# Recognizing a strand edge on a FinO-like protein

The edge of a β-strand poses a double chemical problem. Its backbone amides and carbonyls need partners at the proper spacing, while the side chains beside it need a complementary surface. On this target, the fertility inhibition FinO-like protein from Cyanophyceae, the edge lay beside a hydrophobic patch with a charged rim. All structures and binding effects described here were computed predictions, not measurements.

Target sequence: MAVTGKLELTLKITEFPTDVQTVENNWKQFTVDCDGRIFTLTVKPKMFKKLEEAQANFPMWVAAIAGKLGEATPDGFVLADPAIQVFEKKPKDSKETAPE

Starting minibinder, 77 residues: SNNARKLTLLLTGINKAFKEVMEEFAKISGEDIEIDTTVTIEGDDDGGLTVTVTVKSNDPKAKRKLKRKIKKIFKSV

This is the structural model for those sequences.
Amino acid sequence: MAVTGKLELTLKITEFPTDVQTVENNWKQFTVDCDGRIFTLTVKPKMFKKLEEAQANFPMWVAAIAGKLGEATPDGFVLADPAIQVFEKKPKDSKETAPE
Amino acid sequence: SNNARKLTLLLTGINKAFKEVMEEFAKISGEDIEIDTTVTIEGDDDGGLTVTVTVKSNDPKAKRKLKRKIKKIFKSV
């Protein structure tokens, strides 16, 4: 018998980060500024490529970055175990590429 | 800024509430319980932040308890 579960934070961004740095093992580190609270993310290169491809291929996109609330920092928090999912953002009156 | 302080208080409070409910139901439950909480943070049209909390659980009592704690936190910030 067990009680299981997770507390997940999802950050939604629509702009490519401007402060990307390459850190150990070629991971990419960048921040997400939530009205003055800075979430620091460190992701594998393959995961970061999702953002690079979105920026290159879509005129408008949104990325949902899910993770756990990590350690506090002077300016905010670390987002632990981040996972990135990207969606193309389309105008309301345009509904294309839908299967059917 | 005031919004940054409020966000810190919200996240810290929600994390604490989640842990309290998990611990409480682990002590009294005779069945397996799953409690999943998602906090979504996104910008709104006014340049501020929208924080949305979604609670999913196979136990209605745990879900209701956690939702009440979270509502109280939102009122206090």
């Amino acid at each position: 018998m067990a009680v299981t579960g997770k507390l997940e934070l999802t950050l939604k961004i629509t702009e490519f980060p401007t402060d990307v740095q390459t850190v150990e093992n070629n991971w990419k580190q960048f921040t997400v500024d939530c009205d003055g609270r800075i979430f620091t993310l460190t992701v594998k290169p393959k995961m970061f490529k999702k953002l690079e491809e979105a920026q290159a291929n879509f005129p408008m996109w949104v990325a949902a970055i899910a993770g756990k609330l990590g350690e506090a920092t002077p300016d905010g928090f670390v987002l632990a175990d981040p996972a990135i999912q990207v969606f193309e953002k389309k105008p309301k009156d345009s509904k294309e590429t839908a299967p059917e | 800024s005031n919004n940054a302080r409020k966000l810190t208080l919200l996240l810290t409070g929600i994390n604490k509430a989640f842990k309290e409910v998990m611990e409480e139901f682990a002590k009294i439950s005779g069945e397996d319980i799953e409690i999943d909480t998602t906090v979504t943070i996104e910008g709104d049209d006014d340049g501020g932040l929208t924080v949305t909390v979604t609670v999913k659980s196979n136990d209605p009592k745990a879900k209701r308890k956690l939702k009440r704690k979270i509502k109280k936190i939102f009122k206090s910030v």

The binder's first strand, from Ile33 to Ile41, paired with the target backbone from Ala2 to Lys12. Its first helix ran alongside, reaching from target Val3 past Leu7 to the patch of Phe39, Leu69 and Phe77 and the rim at Asp35 and Arg37. Each trial edited the best design so far, called the parent.

## The paired strand and the helix face

Given Ile35Asn, the first variant was expected to fall far short of the parent in binding. Binder Ile35 had made backbone hydrogen bonds with target Thr4 and Lys6, and the variant could not be placed reliably on the target. Asparagine has the same backbone groups, so the loss probably reflected its polarity and weaker preference for strands.

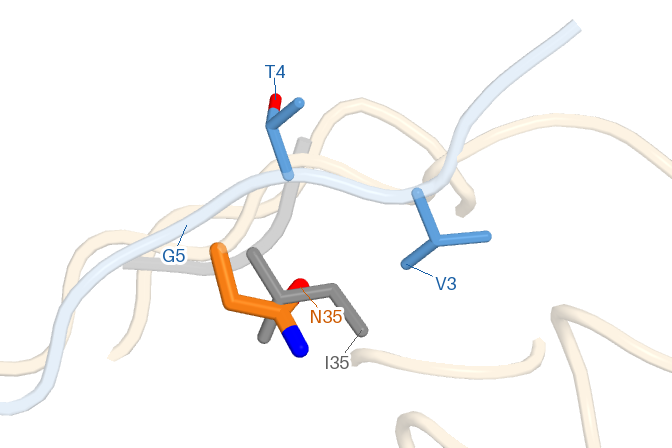
Ile35Asn laid onto the parent's pose, with the old side chain gray, the new one orange, and target Val3, Thr4 and Gly5 blue. Throughout, dashed lines are the polar contacts of just the one model drawn; the text goes by what most predictions agree on, which may be fewer bonds.

In trial 2, Glu34Pro seemed to hurt predicted binding. Binder Glu34 had only grazed target Thr4, yet no dependable complex emerged after the edit. Proline lacks an amide hydrogen and restricts the backbone, so it may have distorted the strand between two residues that paired with the target.

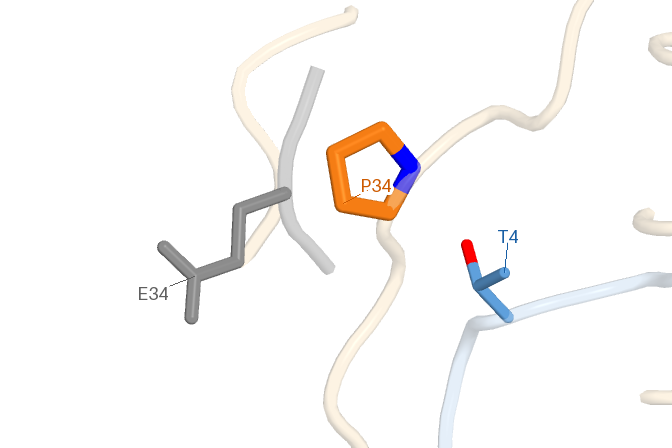
Glu34Pro beside target Thr4.

Once Leu7Phe, Ala26Ser, Glu31Phe and Asp36Leu were introduced in trial 3, the design became a weaker binder in the prediction. In the parent, helix residues Leu7 and Ala26 had rested on target Arg37 and Val3, respectively. Loop residue Glu31 had brushed the target's N-terminus, and strand residue Asp36 had hydrogen-bonded to the backbone of target Lys6. The variant's placement was uncertain, and no single edit could be blamed.

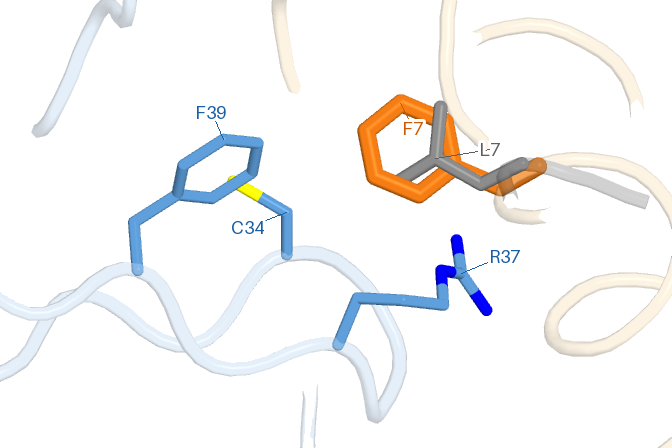
Leu7Phe near target Cys34, Arg37 and Phe39.

Trial 4 combined Ala4Ile, Leu11Ile, Phe18Val and Ile41Phe, and was classed as strongly reducing predicted affinity. Along the binder helix, Ala4 had met target Gly36 and Arg37, Leu11 the hydrophobic patch, and Phe18 target Lys6 and Leu7. On the strand, Ile41 had lain against target Leu11 and Cys34. No clear binding mode remained. All the replacements were nonpolar, which suggested a problem of shape somewhere in the set.

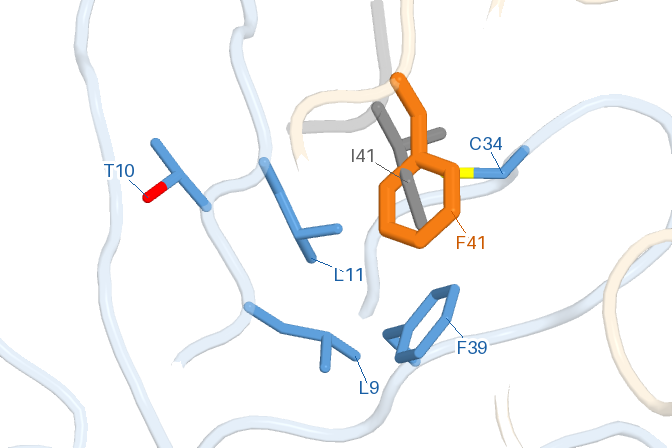
Ile41Phe laid onto the parent's pose, among target Leu9, Leu11, Cys34 and Phe39.

For the Leu11Trp variant of trial 5, binding was expected to be weaker than the parent's. Binder Leu11 had nestled against target Phe39, Leu69 and Phe77, whereas the variant found no convincing position. The rigid indole was probably too large for the space between helix and patch.

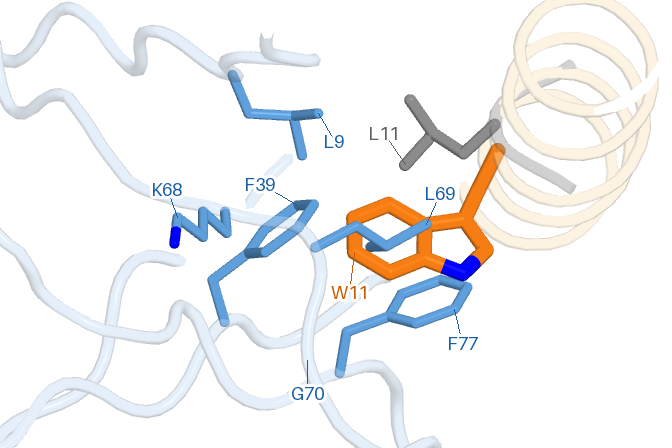
Leu11Trp laid onto the parent's pose, facing target Phe39, Leu69 and Phe77.

## The target's N-terminal stretch

With Asp32Met in trial 6, the computed strength of binding persisted. The aspartate, in the binder loop leading into the first strand, had hydrogen-bonded to the backbone of target Ala2. Methionine instead lay against target Ala2 and Thr4, apparently an even exchange of a polar contact for packing. The edit was not kept.

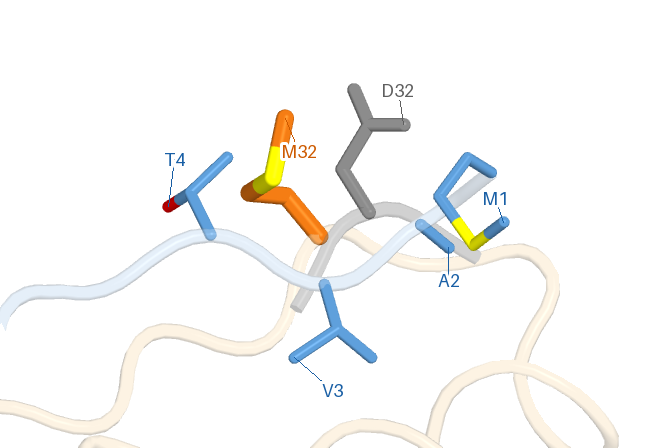
Asp32Met beside target Met1, Ala2, Val3 and Thr4.

Given Phe18Trp, the variant of trial 7 was expected to roughly equal the parent in binding. The larger ring on the binder helix kept the contacts with target Lys6 and Leu7 and added Gly5, while binder Ala4 lost its backbone hydrogen bond to target Arg37. There seemed to be room for an indole but no net benefit, and the starting design remained the parent.

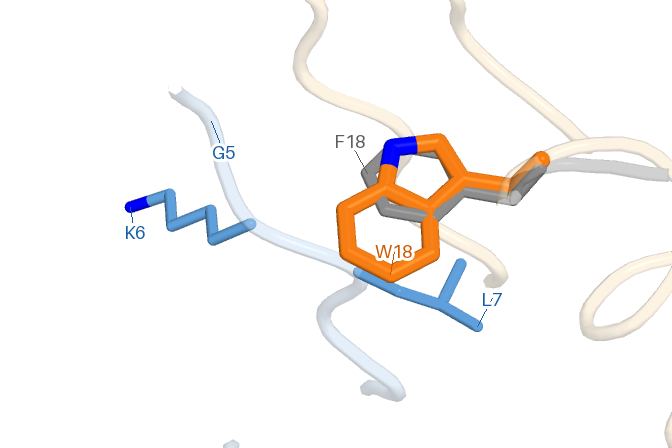
Phe18Trp against target Gly5, Lys6 and Leu7.

## Target Arg37 and the middle of the strand edge

In trial 8, Thr8Asp appeared to harm modelled binding. Binder Thr8 had hydrogen-bonded to target Arg37 and touched Phe77 from the helix. Although a carboxylate can pair with arginine, the variant had no well-defined placement. The cost of holding a charge beside the hydrophobic patch may have gone unrepaid in this parent.

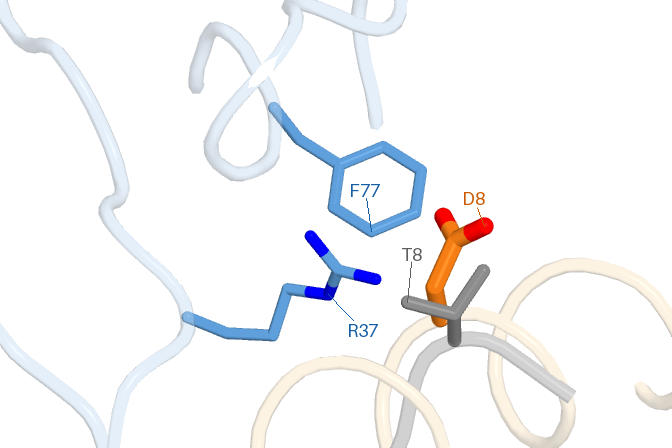
Thr8Asp laid onto the parent's pose, near target Arg37 and Phe77.

Once Val39Arg was introduced in trial 9, the design became a weaker predicted binder. Binder Val39 had paired with the backbone of target Glu8 and Thr10 and set its side chain on Leu9. With arginine, the complex could not be modelled reliably, plausibly because a long, charged group suited this nonpolar surface poorly.

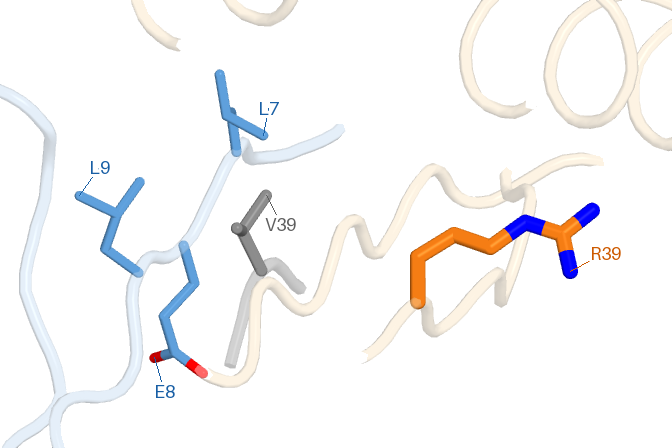
Val39Arg laid onto the parent's pose, beside target Leu7, Glu8 and Leu9.

For the Val39Ile variant of trial 10, the predicted strength of binding grew. Isoleucine preserved the backbone pairing and the contact with target Leu9, and also reached target Leu7. Binder Phe18 meanwhile gained a contact with target Gly5. The extra carbon probably filled spare space while retaining the β-branching that favors a strand. This variant became the parent.

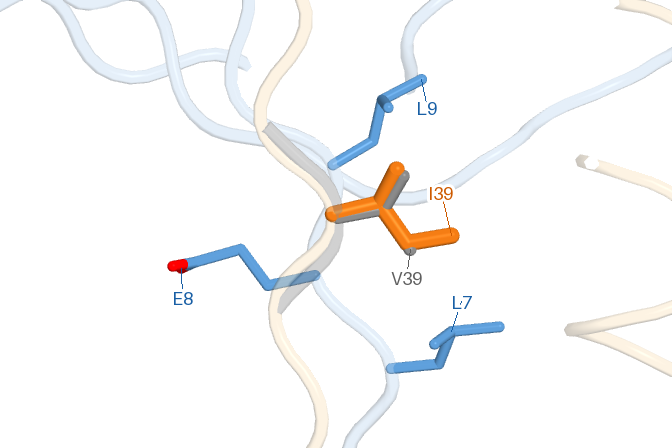
Val39Ile beside target Leu7, Glu8 and Leu9.

Trial 11 applied Thr8Asp to the new parent, and the edit was classed as affinity-reducing in the prediction. Binder Asp8 lay against target Arg37, but the threonine's hydrogen bond was gone and no salt bridge replaced it. Proximity of opposite charges was apparently insufficient.

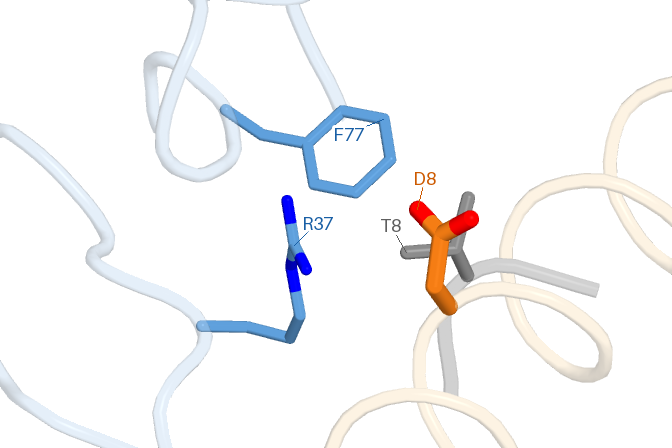
Thr8Asp with target Arg37 and Phe77.

For trial 12, with Asn15Met, Phe18Tyr, Met22His and Thr40Ser, binding was expected to be much weaker than the parent's. The three helix residues had together covered target Val3 through Leu7, and strand residue Thr40 had leaned on target Thr10 and Lys12. The variant lacked a credible docked arrangement. Added polarity at binder positions 18 and 22 was one possible cause, but the edits were not separated.

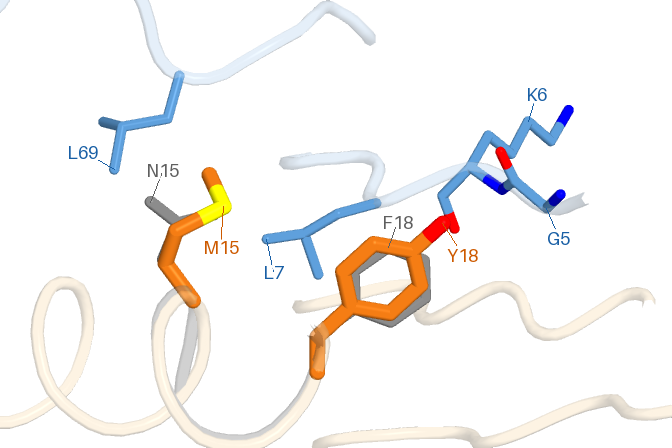
Phe18Tyr and Asn15Met laid onto the parent's pose, with target Gly5, Lys6, Leu7 and Leu69.

Given Thr8Asp, Asn15Ala, Phe18Trp and Gly43Pro, the variant of trial 13 was expected to surpass the parent in binding. Binder Asp8 now formed a salt bridge with target Arg37, in place of threonine's hydrogen bond, and touched Phe77. Trp18 covered target Gly5, Lys6 and Leu7 as phenylalanine had, while Ala15 kept only a trace of asparagine's contact with Leu7. Pro43 brushed target Lys12 and Thr14, where glycine had made no lasting contact.

Elsewhere, binder Ile35 lost its backbone hydrogen bond with target Lys6, and Ile39 lost contact with target Leu7. These mixed changes did not single out a cause for the gain. All four edits were carried forward.

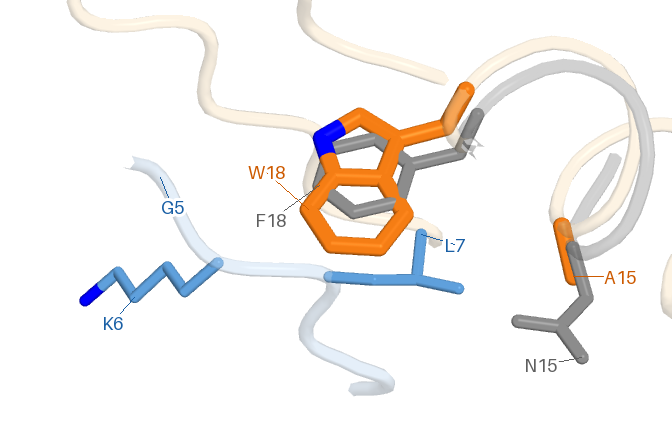
Phe18Trp and Asn15Ala against target Gly5, Lys6 and Leu7.

## The binder loop and the charged rim

In trial 14, Gly30Lys seemed neutral for predicted binding. Glycine and lysine alike only skimmed target Met1, so this binder loop position probably lay too far out to contribute. The parent was retained.

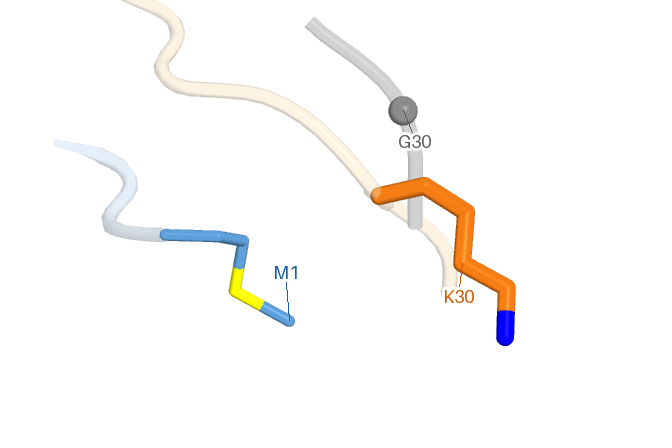
Gly30Lys near target Met1.

Once Leu7Val was introduced in trial 15, the binder was predicted to hold the target less tightly. Binder Leu7 had reached from the helix to target Cys34 and Arg37. Valine made no persistent contact, and binder Ala4 also lost its packing against Arg37. The shorter side chain seemed unable to span the gap.

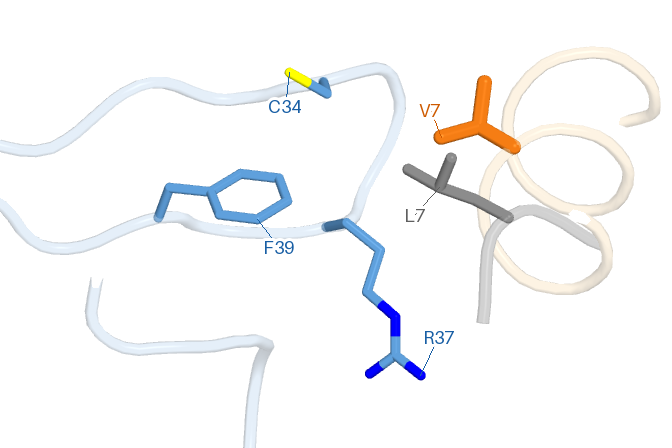
Leu7Val facing target Cys34, Arg37 and Phe39.

The Asp8Thr reversion of trial 16 was classed as neutral for predicted affinity. Threonine gave up the salt bridge with target Arg37 and the contact with Phe77, and scarcely met the arginine. The salt bridge was therefore unlikely to explain the gain in trial 13, which pointed to one or more of the other three edits. Asp8 stayed in the parent.

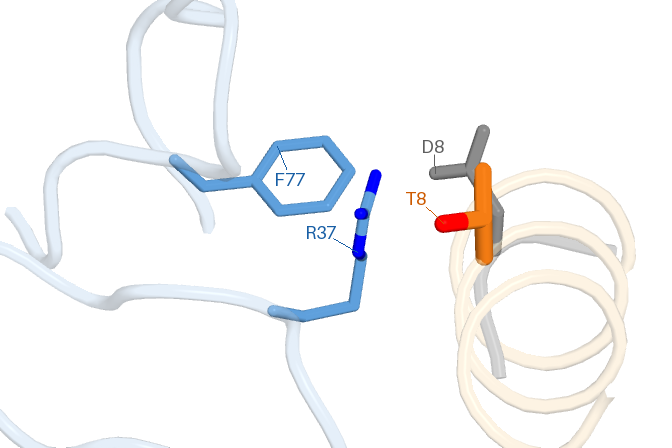
Asp8Thr with target Arg37 and Phe77.

For the Leu49Arg variant of trial 17, binding was expected to be stronger than the parent's. Leu49, on the binder's second strand, had rested on target Cys34 and Asp35. Arginine kept those contacts, hydrogen-bonded to the backbone of target Lys12, and added a backbone hydrogen bond to Asp35. Binder Ile39 also regained target Leu7. Arginine's aliphatic stem probably stood in for leucine while its tip reached a polar partner. This variant became the parent.

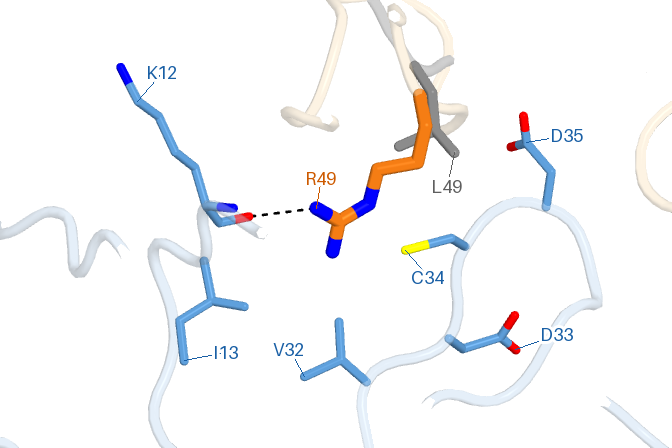
Leu49Arg among target Lys12, Ile13, Cys34 and Asp35.

## The binder's sheet

With Asp8Ile, Ser29Gly, Ile35Glu and Arg49Ile in trial 18, the computed strength of binding shrank sharply. The edits removed the binder side chains that had bonded to target Arg37 and the Lys12 backbone, and put a charge where Ile35 had paired with target Thr4. Ser29 had made no sustained contact. No trustworthy complex resulted. The polar replacement of Ile35 recalled the first trial, although its share of the loss was unknown.

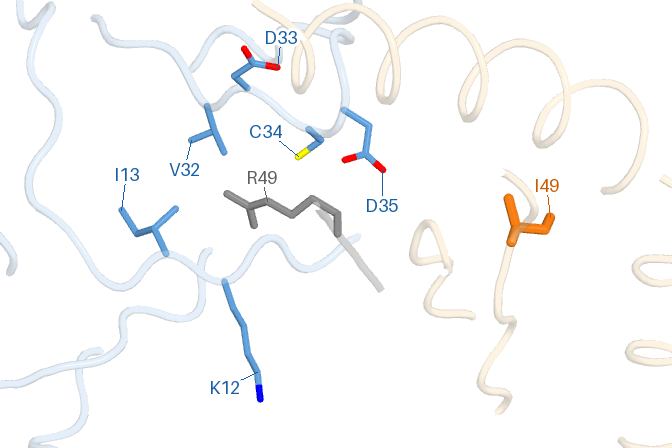
Arg49Ile laid onto the parent's pose, among target Lys12, Ile13, Cys34 and Asp35.

Given Thr37His, the variant of trial 19 was expected to fall far below the parent in binding. Binder Thr37, midway along the first strand, had paired with the backbone of target Lys6 and Glu8 and touched Leu7. The variant's position on the target was unresolved. Histidine, bulkier and without β-branching, may have crowded the interface or unsettled the strand.

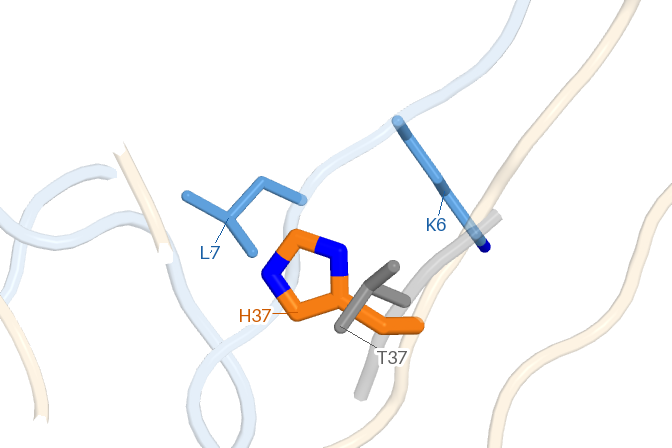
Thr37His laid onto the parent's pose, beside target Lys6 and Leu7.

## The interface as a whole

The best design came from trial 17 and was predicted to bind far better than the start. It carried Thr8Asp, Asn15Ala, Phe18Trp, Val39Ile, Gly43Pro and Leu49Arg.

Final sequence: SNNARKLDLLLTGIAKAWKEVMEEFAKISGEDIEIDTTITIEPDDDGGRTVTVTVKSNDPKAKRKLKRKIKKIFKSV

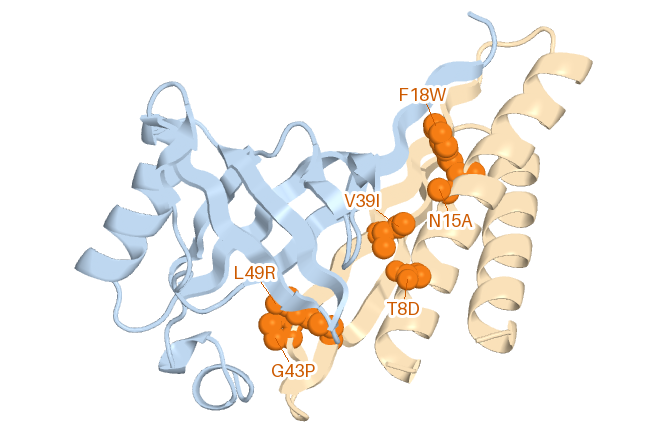
The final complex, with the target pale blue, the binder pale orange, and side chains that differ from the start as orange spheres.

The predictions favored a binder strand paired with the target from Ala2 to Lys12 through β-branched residues: Ile33, Ile35, Thr37, Ile39 and Ile41. At binder position 39, facing target Leu7 and Leu9, isoleucine was preferred to valine. Proline at 34, asparagine at 35, histidine at 37 and arginine at 39 were each disfavored.

On the binder helix, they favored nonpolar side chains of matched size. Leucine served better than valine at 7, against target Cys34 and Arg37, and better than tryptophan at 11, against target Phe39, Leu69 and Phe77. Binder position 18 accepted phenylalanine or tryptophan, the latter accompanying a gain only in a set that included Ala15 and Pro43.

At the rim, the predictions favored arginine at binder position 49, where it combined packing with a hydrogen bond to the target backbone. Aspartate at binder position 8, opposite target Arg37, was neutral or harmful whenever compared directly with threonine, so opposite charge alone was a poor guide. The single loop edits at 30 and 32 made little difference.